Biochemist: The target is a peptidoglycan binding-like domain-containing protein from the Parcubacteria group, and its sequence is MDFFGDDVKKKSYETRLIPHEWREDIFRPGSANKDILSLQAALIIEGFYPPAGNSLNECPMSGNFGACTEKAVKAFQKKYGIMPQSGYVGEKTRSKLNELYKK

The starting nanobody, numbered sequentially rather than by an antibody scheme, is QVQLVESGGGLVQAGGSLRLSCAASERNFIIVRMGWFRQAPGKEREFVAAILWRRGITDYADSVKGRFTISRDNNKNTISLQMNSLKPEDTAVYYCAARAFVFEGGTVFLGLHWGQGTQVTVSS

Predicted starting complex, target first:
């Protein structure tokens, strides 16, 4: 993600990531997007990102759904008793995230 | 709010050196990328140098490669720009910029933050 491309002409601003509503499941590794950025923010709040044994240098907060995010989602699923502990955000995981972090 | 404060600007003769610093306020945040931009009178703001915070990967505008070095302080939320072999065309207001996650009382933001700028003037 090029965080400075379009931003060179913009004033300072902040975009809220949490609270957030996840309206679509996240099953695929892929390009950065806001749902994944907000997911990573929630996982940091929960204490699961970066995963145990990793540092933020190893686990970027880029909005890309990679191995670090998958591990952190598994930890989230384990904490809240969500089965299977797939590491991806299906309906049950999305519902729990919205329960905790949606306004 | 993240506040960025630049320092180290000034007047220098061509061929000289300056070191700019940019400090981010003490807030609960995670930096993604920081960098330097510059704007000469009557021109649009242009990219100078950037660093991806976590990996330390740097990028430079072609016009400054080999002369400018961006660095970070691992113990502080600070970047520096070492500017060597300065030319009159480097004259500009230099701005620090950051993209960061900011954590406040259960709310999280992703922000773009600019400093106020510091003047660099390179005389012949």
């Amino acid at each position: 993600m090029d965080f400075f491309g379009d931003d060179v002409k913009k004033k300072s601003y902040e975009t809220r990531l949490i609270p957030h509503e996840w309206r679509e499941d996240i099953f695929r590794p892929g390009s950065a997007n806001k749902d994944i950025l907000s997911l990573q923010a929630a996982l940091i709040i929960e204490g699961f990102y970066p995963p145990a044994g990793n540092s933020l240098n190893e686990c970027p907060m880029s909005g890309n759904f990679g191995a670090c995010t998958e591990k952190a989602v598994k930890a989230f699923q384990k904490k809240y008793g969500i089965m299977p502990q797939s590491g991806y955000v299906g309906e049950k995981t999305r519902s729990k995230l919205n329960e905790l972090y949606k306004k | 709010q993240v506040q960025l404060v630049e320092s180290g600007g000034g007047l220098v003769q061509a061929g000289g050196s300056l070191r700019l610093s940019c400090a981010a306020s003490e807030r609960n945040f995670i930096i993604v990328r920081m960098g330097w931009f510059r704007q000469a009178p009557g021109k649009e703001r242009e990219f100078v140098a950037a660093i991806l915070w976590r990996r330390g990967i740097t990028d430079y505008a072609d016009s400054v490669k080999g002369r400018f070095t961006i660095s970070r302080d691992n113990n502080k939320n600070t970047i520096s720009l070492q500017m060597n072999s300065l030319k009159p065309e480097d004259t500009a207001v230099y701005y620090c910029a950051a993209r960061a996650f900011v954590f406040e009382g259960g709310t999280v933001f992703l922000g773009l933050h600019w400093g106020q700028g510091t003047q660099v003037t390179v005389s012949s």

Where do they meet?

Structural biologist: Every structure and binding effect here is inferred by computation, not observed. The binder's CDR3 runs along the target's strand from Y13 to I18, pairing backbone to backbone, and reaches a hydrophobic patch formed by L37, A41, I44 and M61. Framework and CDR residues surround the target's N-terminal F3, F4 and V8, while CDR1 and CDR2 touch its loop around L56.

Biochemist: The first round makes two substitutions in the binder's CDR3, R99N and F109N. Gain, loss or no change?

Structural biologist: A large predicted loss. R99 lies against the target's F3 and F4 and hydrogen-bonds to Y13, while F109 covers E14, T15 and R16. Asparagine probably offers too little reach and nonpolar surface, but the variant has no reliable placement, so I can't divide the blame.

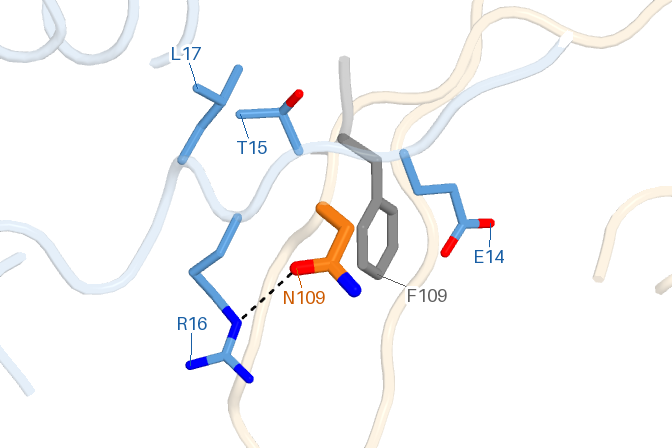
F109N beside target E14, T15, R16 and L17, with the old side chain gray, the new one orange and target residues blue. The close-ups each come from a single predicted structure, whose polar contacts are dashed; the text follows the consensus of the predictions, so the two can differ.

Biochemist: Would R99H with G111H hurt how the binder sticks?

Structural biologist: Yes, it's predicted to hurt badly, leaving no trustworthy complex. Histidine may not reproduce R99's bond to the target's Y13, and a ring replacing G111, which only grazes Y13 and E14, could crowd the strand. Both rounds remove R99, which suggests it matters without isolating it.

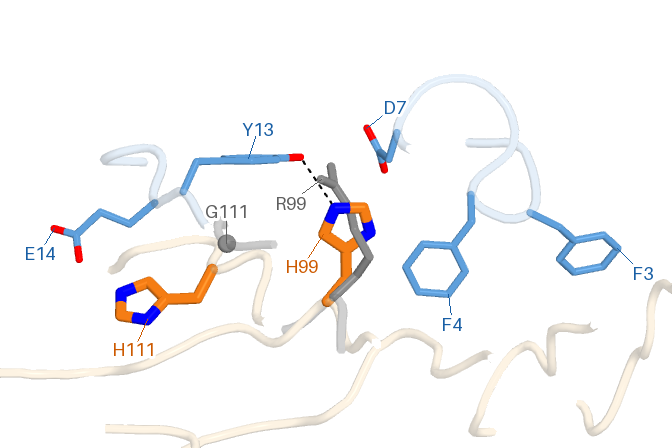
R99H and G111H with target F3, F4, D7, Y13 and E14.

Biochemist: Which way do V32L, G35Y, R54M and V108Y together shift affinity?

Structural biologist: Sharply downward, by prediction. V32 in CDR1 touches the target's F3, G35 skims F4, and R54 in CDR2 rests on L56, N57 and P60. V108 pairs with the backbone of L17 and I18 and nestles against A41. Tyrosine may be too big at 35 or 108, but no dependable arrangement emerges to show it.

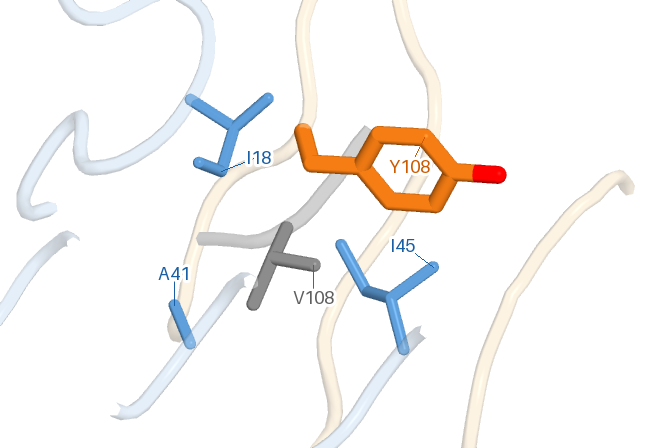
V108Y with target I18, A41 and I45.

Biochemist: Any binding penalty from I30P?

Structural biologist: Yes, a heavy predicted one. I30 in CDR1 leans on the target's L56. Proline shortens that hydrophobic side chain and restricts the backbone, so it may distort the loop. The variant can't be positioned with confidence.

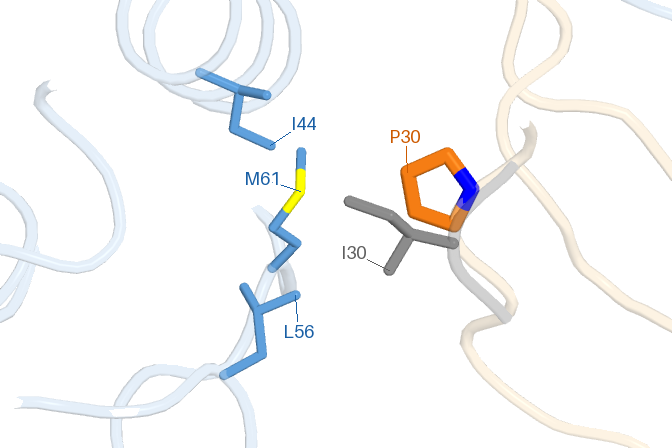
I30P laid onto the earlier design's pose, with target I44, L56 and M61.

Biochemist: Would a variant with G35R, T107F, V108D and L110S outcompete the best design so far?

Structural biologist: No, it would plausibly lose by a wide margin, and its binding mode is unresolved. In CDR3, T107 touches the target's R16, V108 sits against I18 and A41, and L110 meets L17. Aspartate and serine put polar groups on nonpolar surfaces, and arginine at 35 adds bulk and charge near F4. Any of these could be costly.

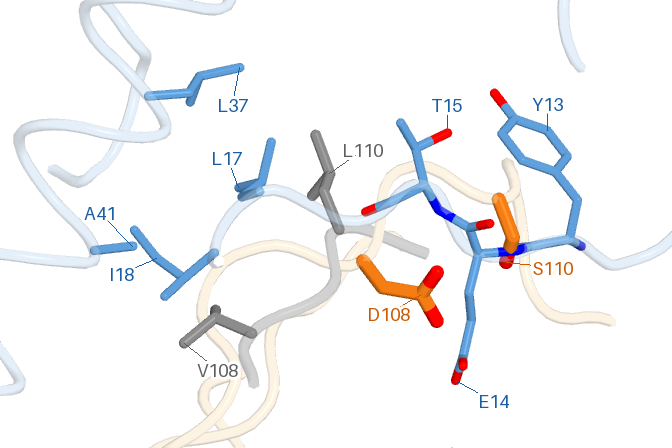
V108D and L110S laid onto the earlier design's pose, with target Y13, E14, T15, L17, I18, L37 and A41.

Biochemist: Do G35L and R54M weaken or strengthen the grip?

Structural biologist: Neither; the predicted grip is essentially unchanged, so the starting design stays. L35 makes no lasting contact, and M54 only brushes the target's L56 and N57, losing P60. Since R54M is tolerated here, the other substitutions probably explain its earlier group's result.

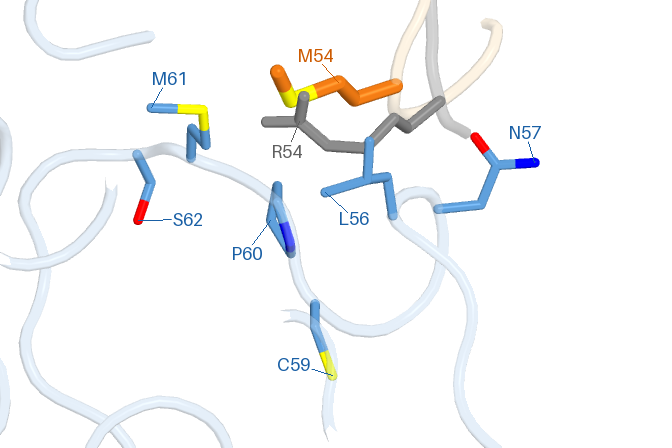
R54M with target L56, N57, C59, P60, M61 and S62.

Biochemist: Gain, loss or no change from F103Y with G111S?

Structural biologist: Loss, and a large one in the prediction. F103 in CDR3 presses on the target's I44, where an added hydroxyl might lack a partner. Serine could also alter the backbone at 111, beside Y13 and E14. Without a credible complex, both remain guesses.

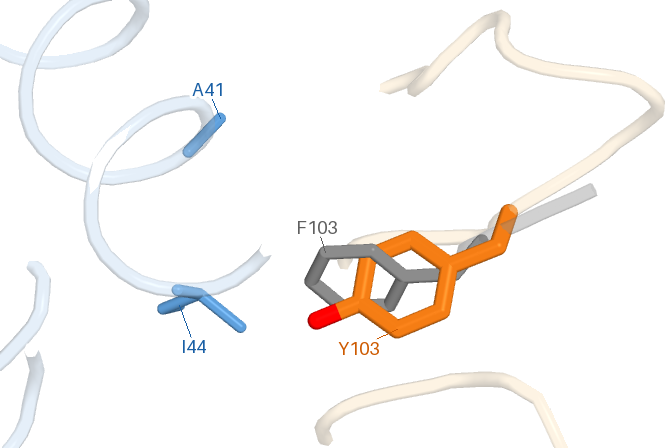
F103Y with target A41 and I44.

Biochemist: Would L110R hurt binding?

Structural biologist: No, it should help, actually, and it enters the best design so far. The backbone bond to the target's T15 survives, while the side chain shifts from L17 to L37. Arginine's long aliphatic stem can probably serve as a hydrophobic contact while its charge stays exposed. Elsewhere, the binder's R54 gains a hydrogen bond to the backbone of target N57, and F103 reaches M61.

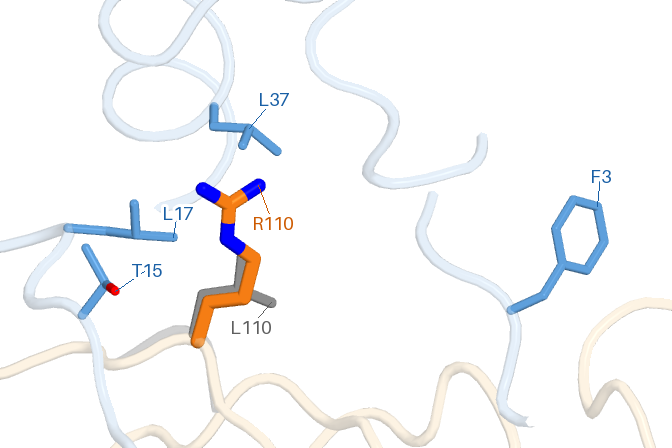
L110R with target F3, T15, L17 and L37.

Biochemist: In which direction does L112A move affinity?

Structural biologist: Downward; affinity likely drops. L112 in CDR3 fits among the target's F4, D7 and Y13. Alanine keeps the backbone pairing with Y13 but no longer reaches D7, and the binder's R99 trades its salt bridge from D7 to D6. Leucine's bulk seems to hold this corner together.

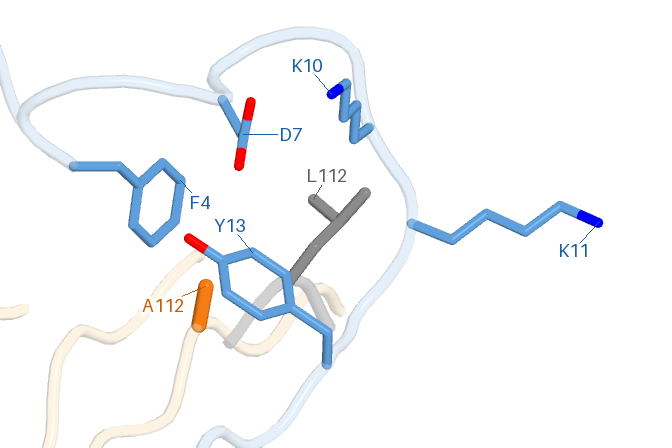
L112A with target F4, D7, K10, K11 and Y13.

Biochemist: Is there a penalty for A98P with F103W?

Structural biologist: Yes, a steep predicted penalty, with no convincing fit to the target. F103 now sits among the target's A41, I44, I45 and M61, where tryptophan may be too large. A98 hardly meets F4, but proline could bend the base of CDR3.

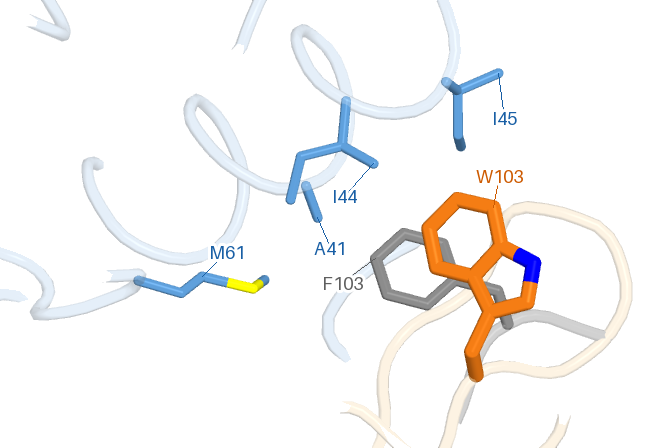
F103W laid onto the earlier design's pose, with target A41, I44, I45 and M61.

Biochemist: Would R33H with A98I outcompete the best design so far?

Structural biologist: Yes, plausibly it would, and both carry forward. H33 in CDR1 keeps arginine's contacts with the target's F3 and F4, and a mostly neutral ring may suit those aromatics better. I98 has no persistent target contact, so any effect is probably indirect. The binder's D59 also engages M1 and the backbone of D2, and H113 bonds to E14. Neither substitution can take sole credit.

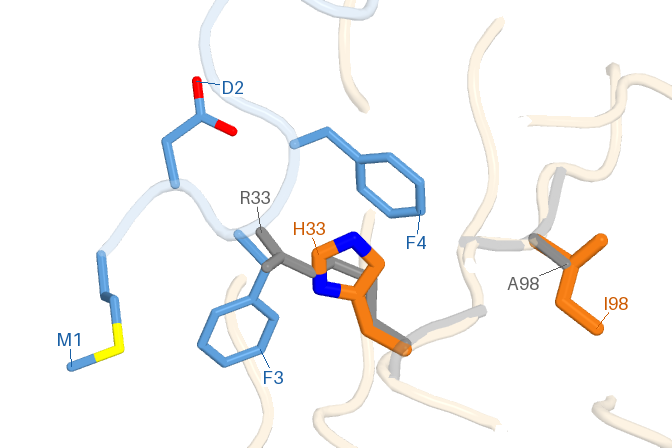
R33H and A98I with target M1, D2, F3 and F4.

Biochemist: Does G106R tighten or loosen the grip?

Structural biologist: Neither, as modelled, so it isn't kept. G106 in CDR3 scarcely reaches the target's I18, whereas arginine extends to Y101. But the binder's R54 loses its hold on P60 and its bond to N57 while gaining L56, which may offset the new contact.

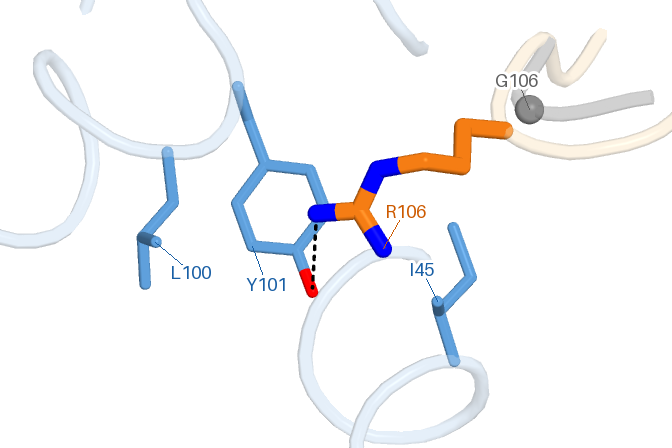
G106R with target I45, L100 and Y101.

Biochemist: I57T with F103L: gain, loss or no change?

Structural biologist: A large computed loss. In CDR2, T57 keeps isoleucine's contact with the target's F3 and adds M1. L103, however, gives up A41, I44 and M61 and only skims I45. The binder's I30 and R54 also lose contacts with the target's L56 loop. The emptied patch is the likelier cause, though it isn't isolated.

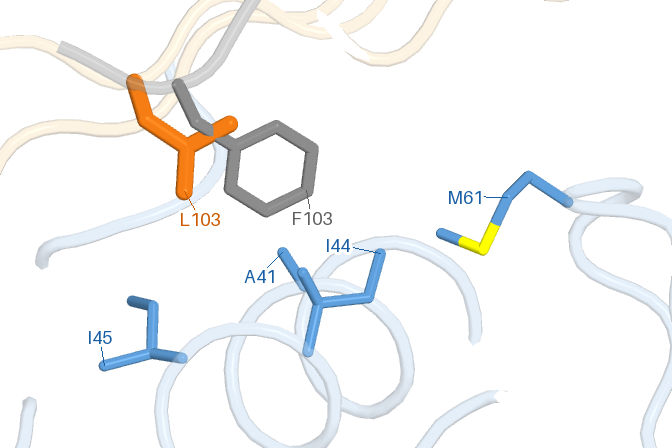
F103L with target A41, I44, I45 and M61.

Biochemist: Would D59T with V108S hurt how it sticks?

Structural biologist: Yes, it's expected to hurt severely, and no reliable complex forms in the model. D59 in CDR2 bonds to the backbone of the target's M1 and D2, which threonine may not manage. Serine at 108 could still pair through its backbone, but would cover L17, I18 and A41 poorly.

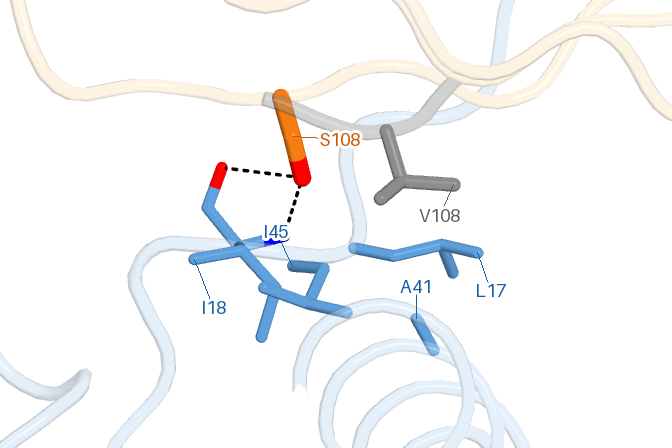
V108S with target L17, I18, A41 and I45.

Biochemist: Which way does affinity go with I57W and F101Y?

Structural biologist: Likely downward. W57 leaves the target's F3 for M1. The binder's new Y101, in CDR3, keeps L17 and M61 and gains a hydrogen bond to the M61 backbone, but loses L37. That bond apparently doesn't repay the hydrophobic contacts lost across the pair.

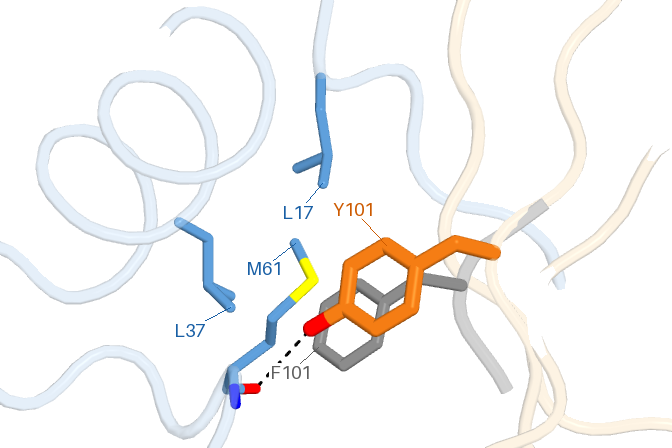
F101Y with target L17, L37 and M61.

Biochemist: Any penalty from L52Y, G105D, G106R and G111I together?

Structural biologist: None; it's a predicted bonus, and all four carry forward. Y52 in CDR2 keeps leucine's contact with the target's F3, now ring against ring. I111 lies against E14, which the binder's H113 releases. R106 again reaches the target's Y101, and D105 makes no stable contact. G106R alone made no clear difference, so the gain probably needs the others, perhaps because replacing glycines stiffens CDR3.

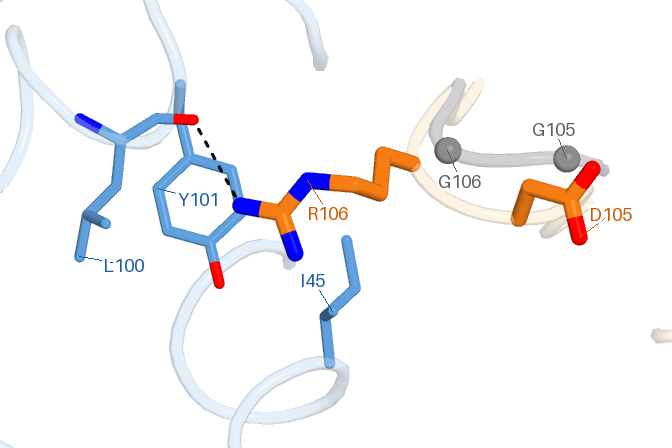
G106R and G105D with target I45, L100 and Y101.

Biochemist: Would an I30E variant beat the best design so far?

Structural biologist: No, plausibly it would lose. Glutamate only grazes the target's L56, and elsewhere the binder's R106 lets go of Y101 and F103 of A41. A charge seems a poor match for that leucine; as with proline, the prediction prefers isoleucine.

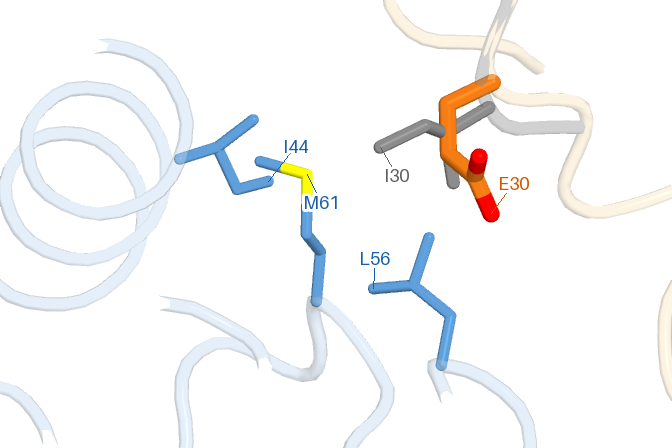
I30E with target I44, L56 and M61.

Biochemist: So which design is best overall?

Structural biologist: The one carrying R33H, L52Y, A98I, G105D, G106R, L110R and G111I. It is predicted to bind far better than the start, with a confidently modelled interface. Its sequence is QVQLVESGGGLVQAGGSLRLSCAASERNFIIVHMGWFRQAPGKEREFVAAIYWRRGITDYADSVKGRFTISRDNNKNTISLQMNSLKPEDTAVYYCAIRAFVFEDRTVFRILHWGQGTQVTVSS

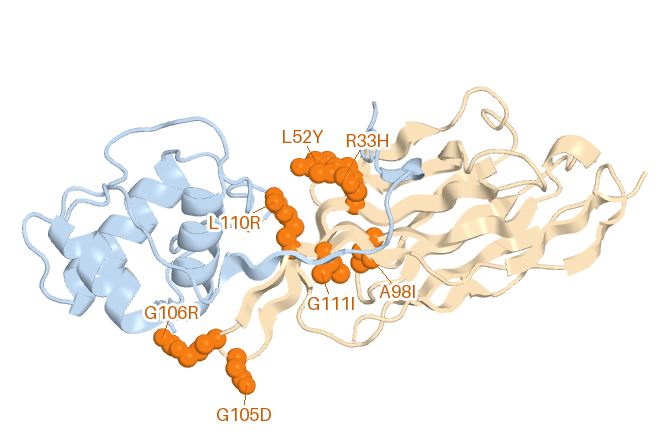
The whole final complex, target pale blue and binder pale orange, with side chains that differ from the start as orange spheres.

Biochemist: What does this target want from a binder?

Structural biologist: The predictions favor a CDR3 that pairs with the target's strand through the backbones of 108, 110 and 112, with a compact hydrophobic valine at 108, a long arginine at 110 and leucine's bulk at 112. They favor phenylalanines at 101 and 103 for the patch from L37 to M61, and arginine at 99 to engage the target's D7 and Y13. The binder's H33, F37, Y52 and I57 give the target's F3 and F4 aromatic and nonpolar surroundings, and I30 covers L56.

They disfavor proline or glutamate at 30 and alanine at 112. Replacing R99, F101, F103 or V108 also looks risky, though that evidence comes only from combined substitutions. Above all, the predictions argue against giving up hydrophobic fit for an extra polar or peripheral contact.